Side-chain substitutions in a minibinder against a lactoylglutathione lyase family enzyme

The target was a catechol 2,3-dioxygenase-like enzyme of the lactoylglutathione lyase family, from Pseudomonadota.

Target sequence: MIRGVHHISIHTKNLERILDFYQEAFGFMPVTEQIHWHENSFFDNVIGLSGTAGRLIMLKSHNLYLEVWEYTAPLGLQNEPLRPNDWGYTHFCVDTDNIEEDYSRLLRAGMKFNRPLPTETDGIRAIYGKDPDGNLIELQQVRMEHDFAFERLEYLALRADNE

Starting binder sequence: MTDEEKLERAKDISLDYLDHLLDEGYSEEEEESYGRRFFAGLMKKDLPDASDEEIEEIFDELFAAWLEAAADRRRRRQ

The two are predicted to dock like this:
């Protein structure tokens, strides 16, 4: 039985910078030590590449584990971040109860937003930004009464059960 | 926090936001428009009893003062 999503992973060229950003921005704290590897058949077999080396660490904030990898061998072949319309895993969304305050705080932490203000439709306020590596992150504030509010999504499922 | 402390905090955050808009190269009209909406959003959350008229008056004063203080920085931006 699948029990849920365990973690999301990101890869970085600068582990210390990204750890500092995710801690300051979103409260991600280490739940492991940094794991270093090289010349390790277990890692190569799991990853599906030969001659891998690097370091990784697991972080946690609220309801999400974030695993951060920094490969030293082989180096990644792509430095261009995904555009919002590109195929694949694009972004995650963080929920806030005060989007203006968090916008300002995230700017100071090093986030780069794509607009000067959130856009709003039907009680959802949202904006995209990028971490220091250019990974897309969505910041949103949803009215508590809205069906898509963080607190109400499970309520919709429970309401369907009460047919 | 007291209401005066909340107001001062909202002003400080909004001044930092205006500085950010200036550094990004927005026009004075855009700075005023975005700044007014940003400040109102902070005020509605932190000081919900403030009227729209009070918010507008406070922002008018804040923006006028910021614009004078930022004049030298705007010239150097070119």
């Amino acid at each position: 039985m699948i029990r849920g999503v365990h973690h999301i992973s990101i890869h970085t060229k600068n582990l210390e910078r990204i750890l500092d950003f995710y801690q300051e921005a979103f409260g991600f704290m280490p739940v492991t030590e940094q794991i270093h590897w090289h010349e390790n058949s277990f890692f190569d077999n799991v990853i599906g590449l030969s001659g891998t080396a690097g370091r990784l660490i697991m972080l946690k904030s609220h309801n999400l584990y974030l695993e951060v990898w920094e490969y030293t061998a082989p180096l990644g072949l792509q430095n261009e971040p995904l555009r919002p319309n590109d195929w694949g895993y694009t972004h995650f969304c963080v929920d806030t109860d005060n989007i203006e305050e968090d916008y300002s705080r995230l700017l100071r932490a090093g986030m780069k937003f794509n607009r000067p203000l959130p856009t709003e439709t039907d009680g959802i306020r949202a904006i995209y930004g990028k971490d220091p590596d250019g990974n897309l992150i969505e910041l949103q504030q949803v009215r508590m009464e809205h069906d898509f509010a963080f607190e109400r999504l499970e309520y919709l499922a429970l309401r369907a059960d009460n047919e | 926090m007291t209401d005066e402390e909340k107001l001062e905090r909202a002003k400080d955050i909004s001044l930092d936001y205006l500085d950010h808009l200036l550094d990004e190269g927005y026009s004075e009209e855009e700075e005023e428009s975005y700044g007014r909406r940003f400040f109102a959003g902070l005020m509605k959350k932190d000081l919900p009893d403030a009227s729209d008229e009070e918010i507008e008056e406070i922002f008018d004063e804040l923006f006028a003062a910021w614009l004078e203080a930022a004049a030298d920085r705007r010239r150097r931006r070119q």

All structures and effects described here were predicted by computation and judged at the binding interface, with nothing measured.

The first variant combined Y26Q, Y34W and G41Y. Binder Y26, in a loop, had rested on target P116; in helix 2, Y34 had covered target P116 and L117, while G41 grazed target E100. The predicted verdict was a greatly impaired binder. No reliable bound arrangement emerged, so new contacts could not be assigned. Two enlarged side chains may have crowded the interface, or glutamine may have been a poor partner for proline. The starting design remained the parent, the best design so far.

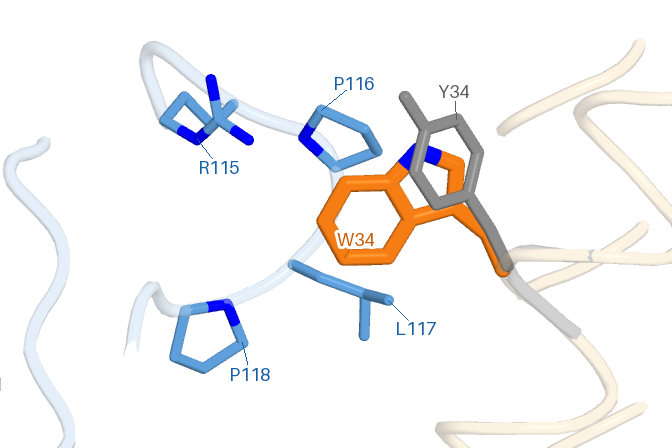
Y34W is overlaid on the parent's pose near target R115, P116, L117 and P118, with the old side chain gray, the new one orange and target residues blue. Each close-up shows one of several predicted models, with close polar atoms joined by dashes; a bond that most other predictions lack is treated as absent in the text.

The substitution E28I replaced a helix 2 glutamate that had no lasting contact with the target. Under E28I, predicted affinity went up. The isoleucine made no steady contact either, although binder R9 now packed against target E101. Any benefit was presumably indirect, and the contacts did not reveal its cause. This variant became the parent.

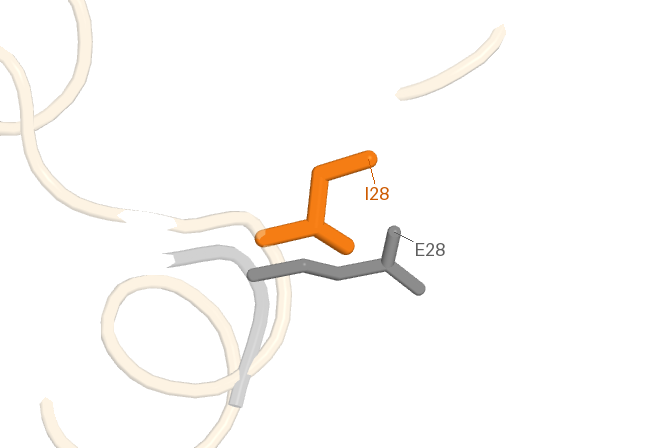
E28I is shown with no target residue near enough to draw.

Y34S, L42M and D46S were made together in helix 2. Y34 had lain on target P116 and L117, and L42 on target E100 and E101; D46 had hydrogen-bonded to target N98 while sitting near the like charge of E101. When introduced into the parent, the set severely impaired modelled binding. M42 kept the leucine's contacts and binder L21 reached P116, but S46 lost steady contact and S34 only brushed its partners. Removing the aromatic cover from a nonpolar patch was a plausible cause, though not an isolated one. The parent was kept.

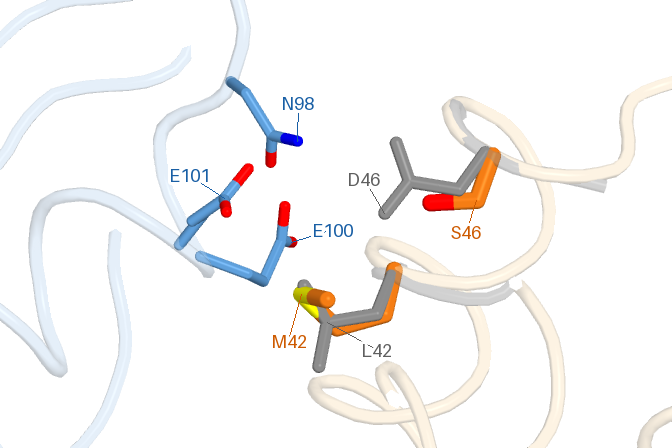
L42M and D46S are shown with target N98, E100 and E101.

Another helix 2 variant carried R37Q, G41K and K45A. R37 had packed on target L117, G41 had scarcely reached target E100, and K45 had lain against target N98 and hydrogen-bonded to the backbone of target D97. Together, the predictions suggested, they probably improved binding. Q37 still met L117, and A45 gave up the hydrogen bond. K41 packed against target E100 and R125 and formed a salt bridge with target E120. Lysine's long chain and charged tip may have outweighed both that loss and repulsion from R125. All three substitutions were carried forward.

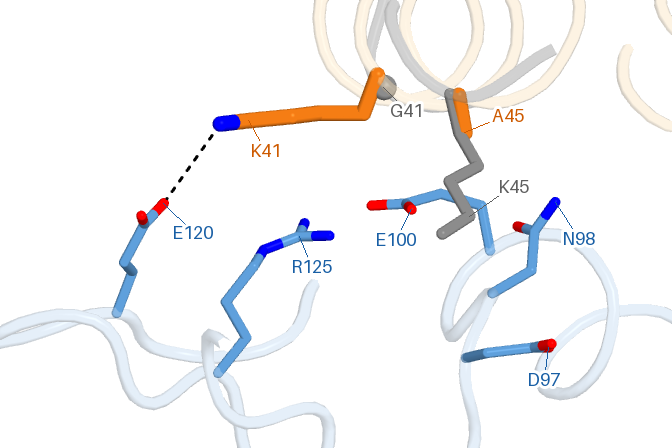
G41K and K45A are shown with target D97, N98, E100, E120 and R125.

Y17M, Y26F and L42K were then combined. Y17, in helix 1, had packed on target Y103 and hydrogen-bonded to the backbone of target P116. Y26 had touched P116, and L42 had touched target E100 and E101. The computed verdict was a much weaker binder. F26 stayed on P116, and K42 added a hydrogen bond to target N98 and a salt bridge with E101. M17, however, lay on target P116 and L117 without either of the tyrosine's interactions. Binder I13 gained packing, but K41 lost its packing on E100 and R9 approached the like charge of target R108. The new polar bonds apparently could not offset these changes, and the parent stood.

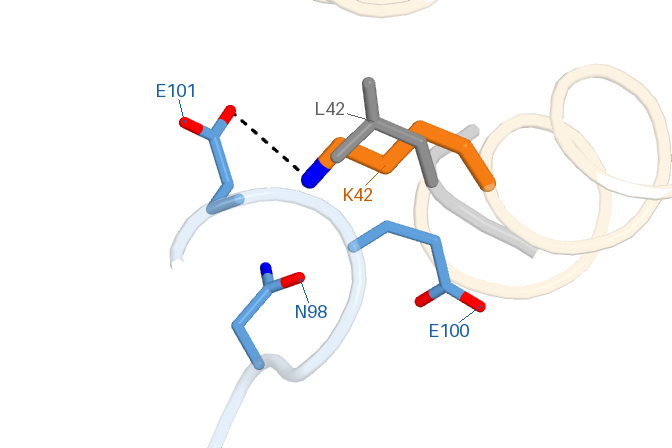
L42K is shown with target N98, E100 and E101.

A10S and S14A altered helix 1 positions with no steady target contact, and were joined by D46N, whose aspartate only grazed target N98 in this parent. With these substitutions, predicted affinity rose. S10 and A14 stayed out of contact, whereas N46 hydrogen-bonded to target N98 and E101. An amide can donate hydrogen bonds to a glutamate that aspartate would repel, making D46N the likeliest contributor, although it was not tested alone. The variant became the parent.

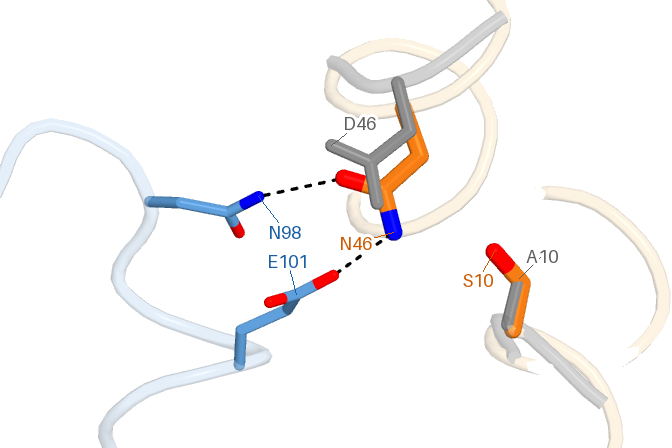
D46N and A10S are shown with target N98 and E101.

E8Q neutralized a helix 1 side chain that did not engage the target. Introduced alone, it had little effect on modelled binding. The glutamine also made no lasting contact, suggesting that this charge mattered little to recognition. It was not adopted.

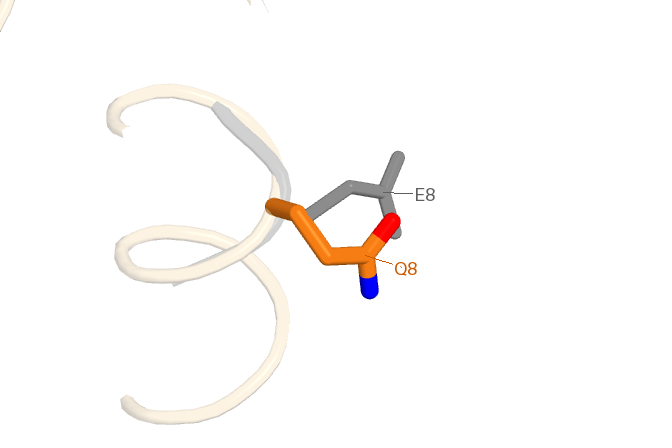
E8Q is shown with no target residue within drawing range.

E29A and A40H in helix 2 were combined with R73A in helix 3, all at positions without a steady target partner. By prediction, they probably made no difference to binding. None of the new residues found a partner, even the larger histidine, and the parent was unchanged.

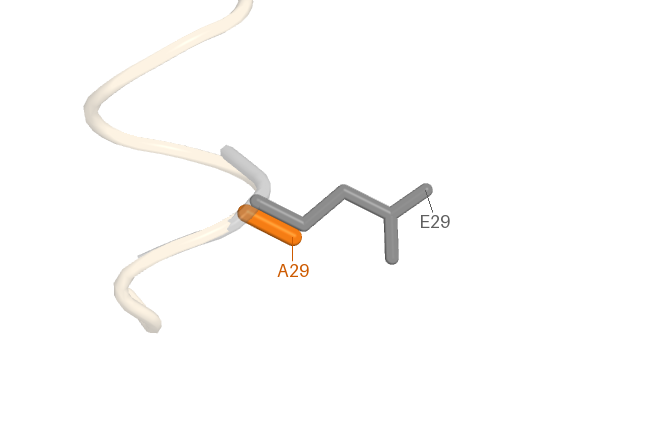
E29A, from the triple variant, is shown without any nearby target residue.

E29A was also examined by itself, removing the same noncontacting glutamate. The predicted verdict was an equivalent binder. Alanine likewise stayed clear of the target, so the preceding result was unlikely to have hidden a sizeable effect here. The parent was retained.

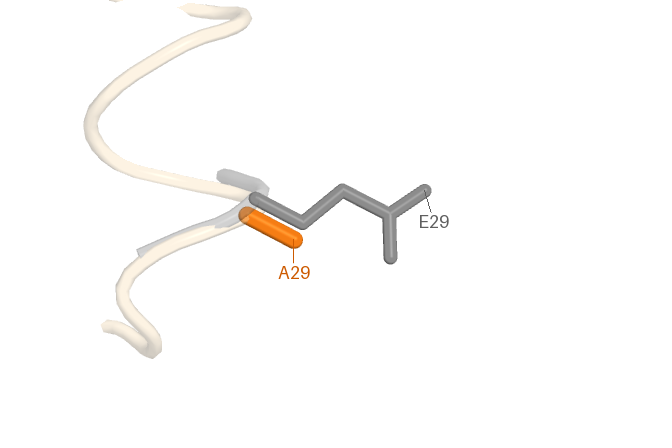
The single substitution E29A is shown, with no target residue close enough to appear.

F38E replaced a helix 2 phenylalanine that had packed against target E100, Y103 and L117. Under F38E, expected affinity fell sharply, and the binder could no longer be placed with confidence. The substitution presumably removed nonpolar packing while bringing a negative charge beside E100. As a lone change, it gave direct evidence that this position mattered. F38 was kept.

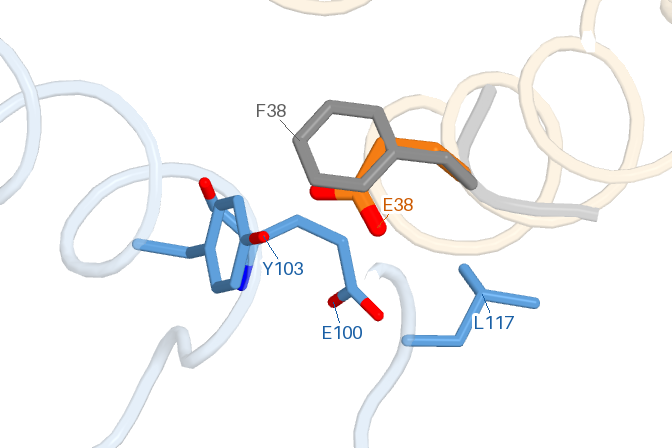
F38E is overlaid on the parent's pose beside target E100, Y103 and L117.

Y17V, Y34L and F38N exchanged three aromatic residues. Y17 had packed on target Y103 and P116 and bonded to the latter's backbone, Y34 had covered target P116 and L117, and F38 had spanned target E100, Y103 and L117. In combination they greatly impaired predicted binding. L34 kept its partners, but V17 merely skimmed target S104 and N38 held only L117. The smaller side chains seemed unable to reach Y103 or fill the space the rings had occupied. The variant was set aside.

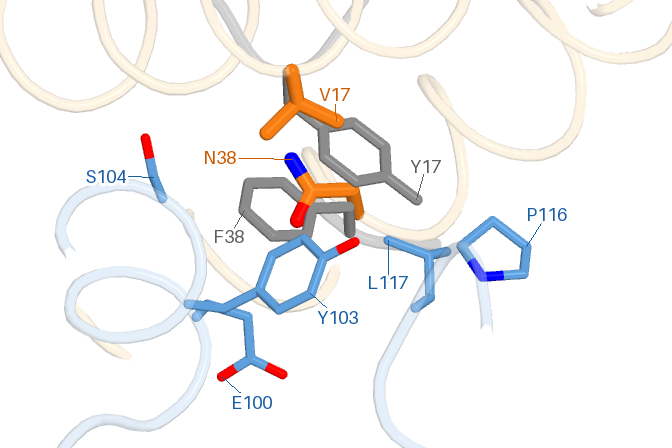
F38N and Y17V are shown with target E100, Y103, S104, P116 and L117.

R75A shortened a helix 3 arginine with no persistent target contact. The models indicated that it probably left binding about the same. Alanine made no contact either, consistent with a position outside the interface, and the parent was retained.

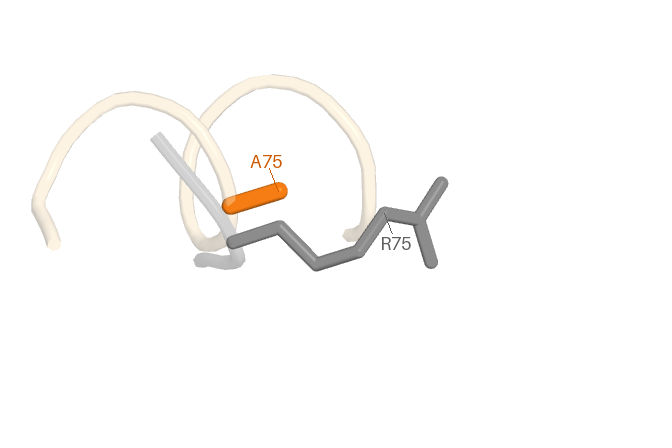
R75A is shown with no target residue near enough to include.

Q37Y, F38L and A45G all fell in helix 2. Q37 had rested on target L117, F38 on target E100, Y103 and L117, and A45 lightly on target N98. The modelled verdict was a far poorer binder. Y37 still met L117, but L38 no longer reached Y103, and G45 had no steady contact. Binder K41 also lost its packing on target R125, and N46 its hydrogen bond to N98. Leucine may have been too small despite being nonpolar, and glycine may have loosened the helix. The parent stood.

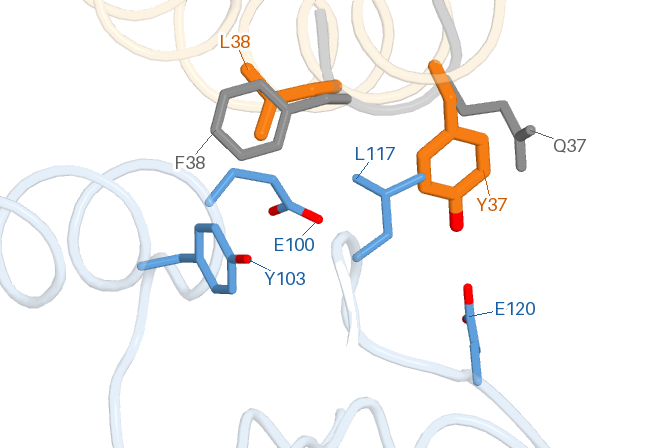
F38L and Q37Y are shown with target E100, Y103, L117 and E120.

N46H replaced the helix 2 asparagine that hydrogen-bonded to target N98 and E101. Under N46H, computed affinity went down. Histidine bonded to the same residues, so the contacts did not explain the decline; its bulkier ring may have fitted less comfortably. N46 was kept.

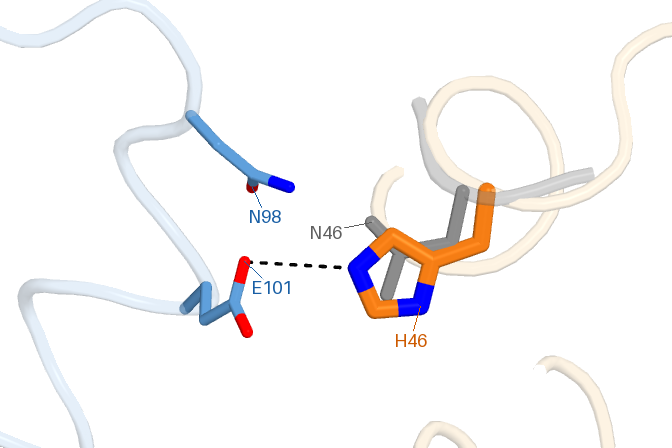
N46H is shown with target N98 and E101.

R73A was tested singly, at a helix 3 site lacking steady contact with the target. It had no appreciable effect on predicted binding. The alanine remained uninvolved, as in the earlier combination, and was not adopted.

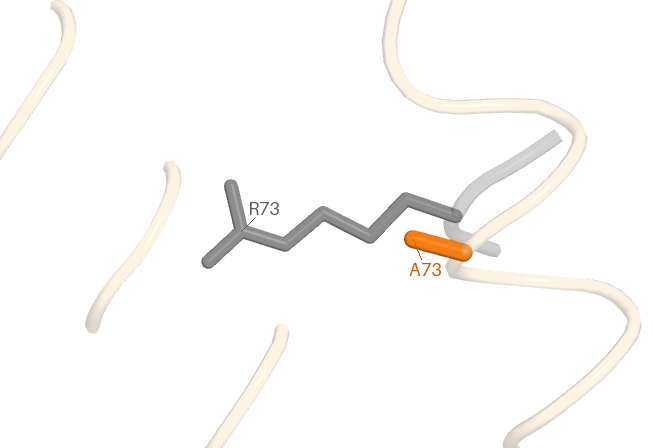
R73A is shown with no target residue in drawing range.

R9H, K41F and N46K changed three polar contacts. R9, in helix 1, had formed a salt bridge with target E101. K41 had formed one with target E120 while packing on target E100 and R125, and N46 had hydrogen-bonded to target N98 and E101. According to the prediction, the set probably weakened binding greatly. H9 hardly reached E101, and F41 kept the packing but lost the salt bridge. K46 paired with E101 but released N98. That new charge pair apparently could not replace the lost interactions, and the parent was retained.

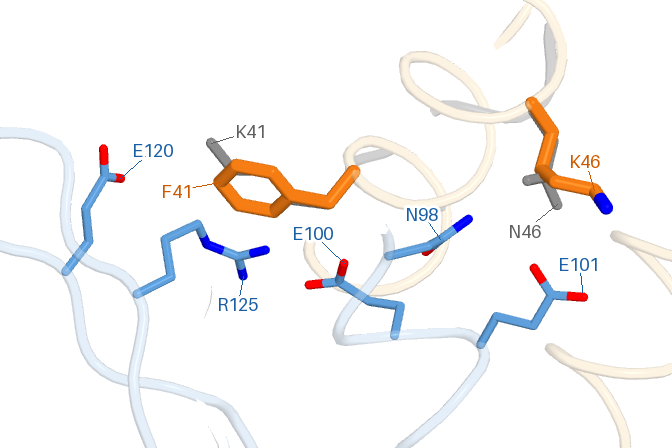
K41F and N46K are shown with target N98, E100, E101, E120 and R125.

The best design overall carried A10S, S14A, E28I, R37Q, G41K, K45A and D46N. It had a confidently modelled interface and was predicted to bind far better than the starting design.

Final binder sequence: MTDEEKLERSKDIALDYLDHLLDEGYSIEEEESYGRQFFAKLMKANLPDASDEEIEEIFDELFAAWLEAAADRRRRRQ

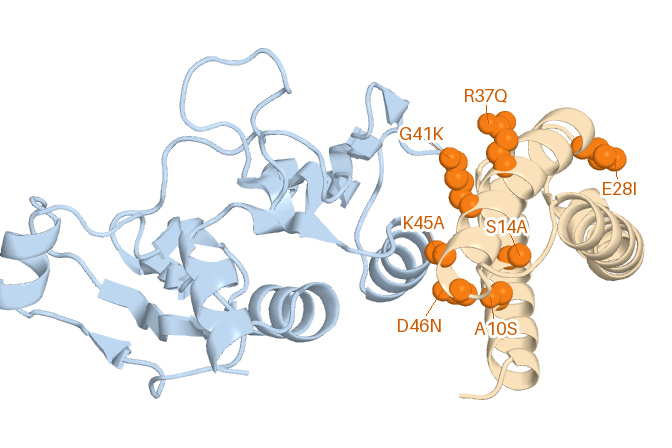
The whole final complex is shown with the target pale blue, the binder pale orange and the side chains that differ from the start as orange spheres.

The predictions favored aromatic cover for the target surface formed by Y103, P116 and L117. The clearest case was binder F38, supported by Y17 with its hydrogen bond to the P116 backbone, and by Y34 and Y26. Every variant that altered one of these fared much worse, although only position 38 was changed alone. Binder Q37 added packing on target L117, I13 and L42 on target E101, and H20 on target L107.

Around these rings, the predictions favored complementary charges: binder R9 against target E101, K41 against target E120 and, though never varied, D16 against target R108. At binder position 46 they preferred a small neutral amide bonding to target N98 and E101. They argued against smaller or charged replacements for the aromatic residues, histidine at 46, and giving up established contacts for a new salt bridge. Changes at noncontacting binder positions 8, 29, 40, 73 and 75 offered little, although E28I showed that such a site could occasionally help.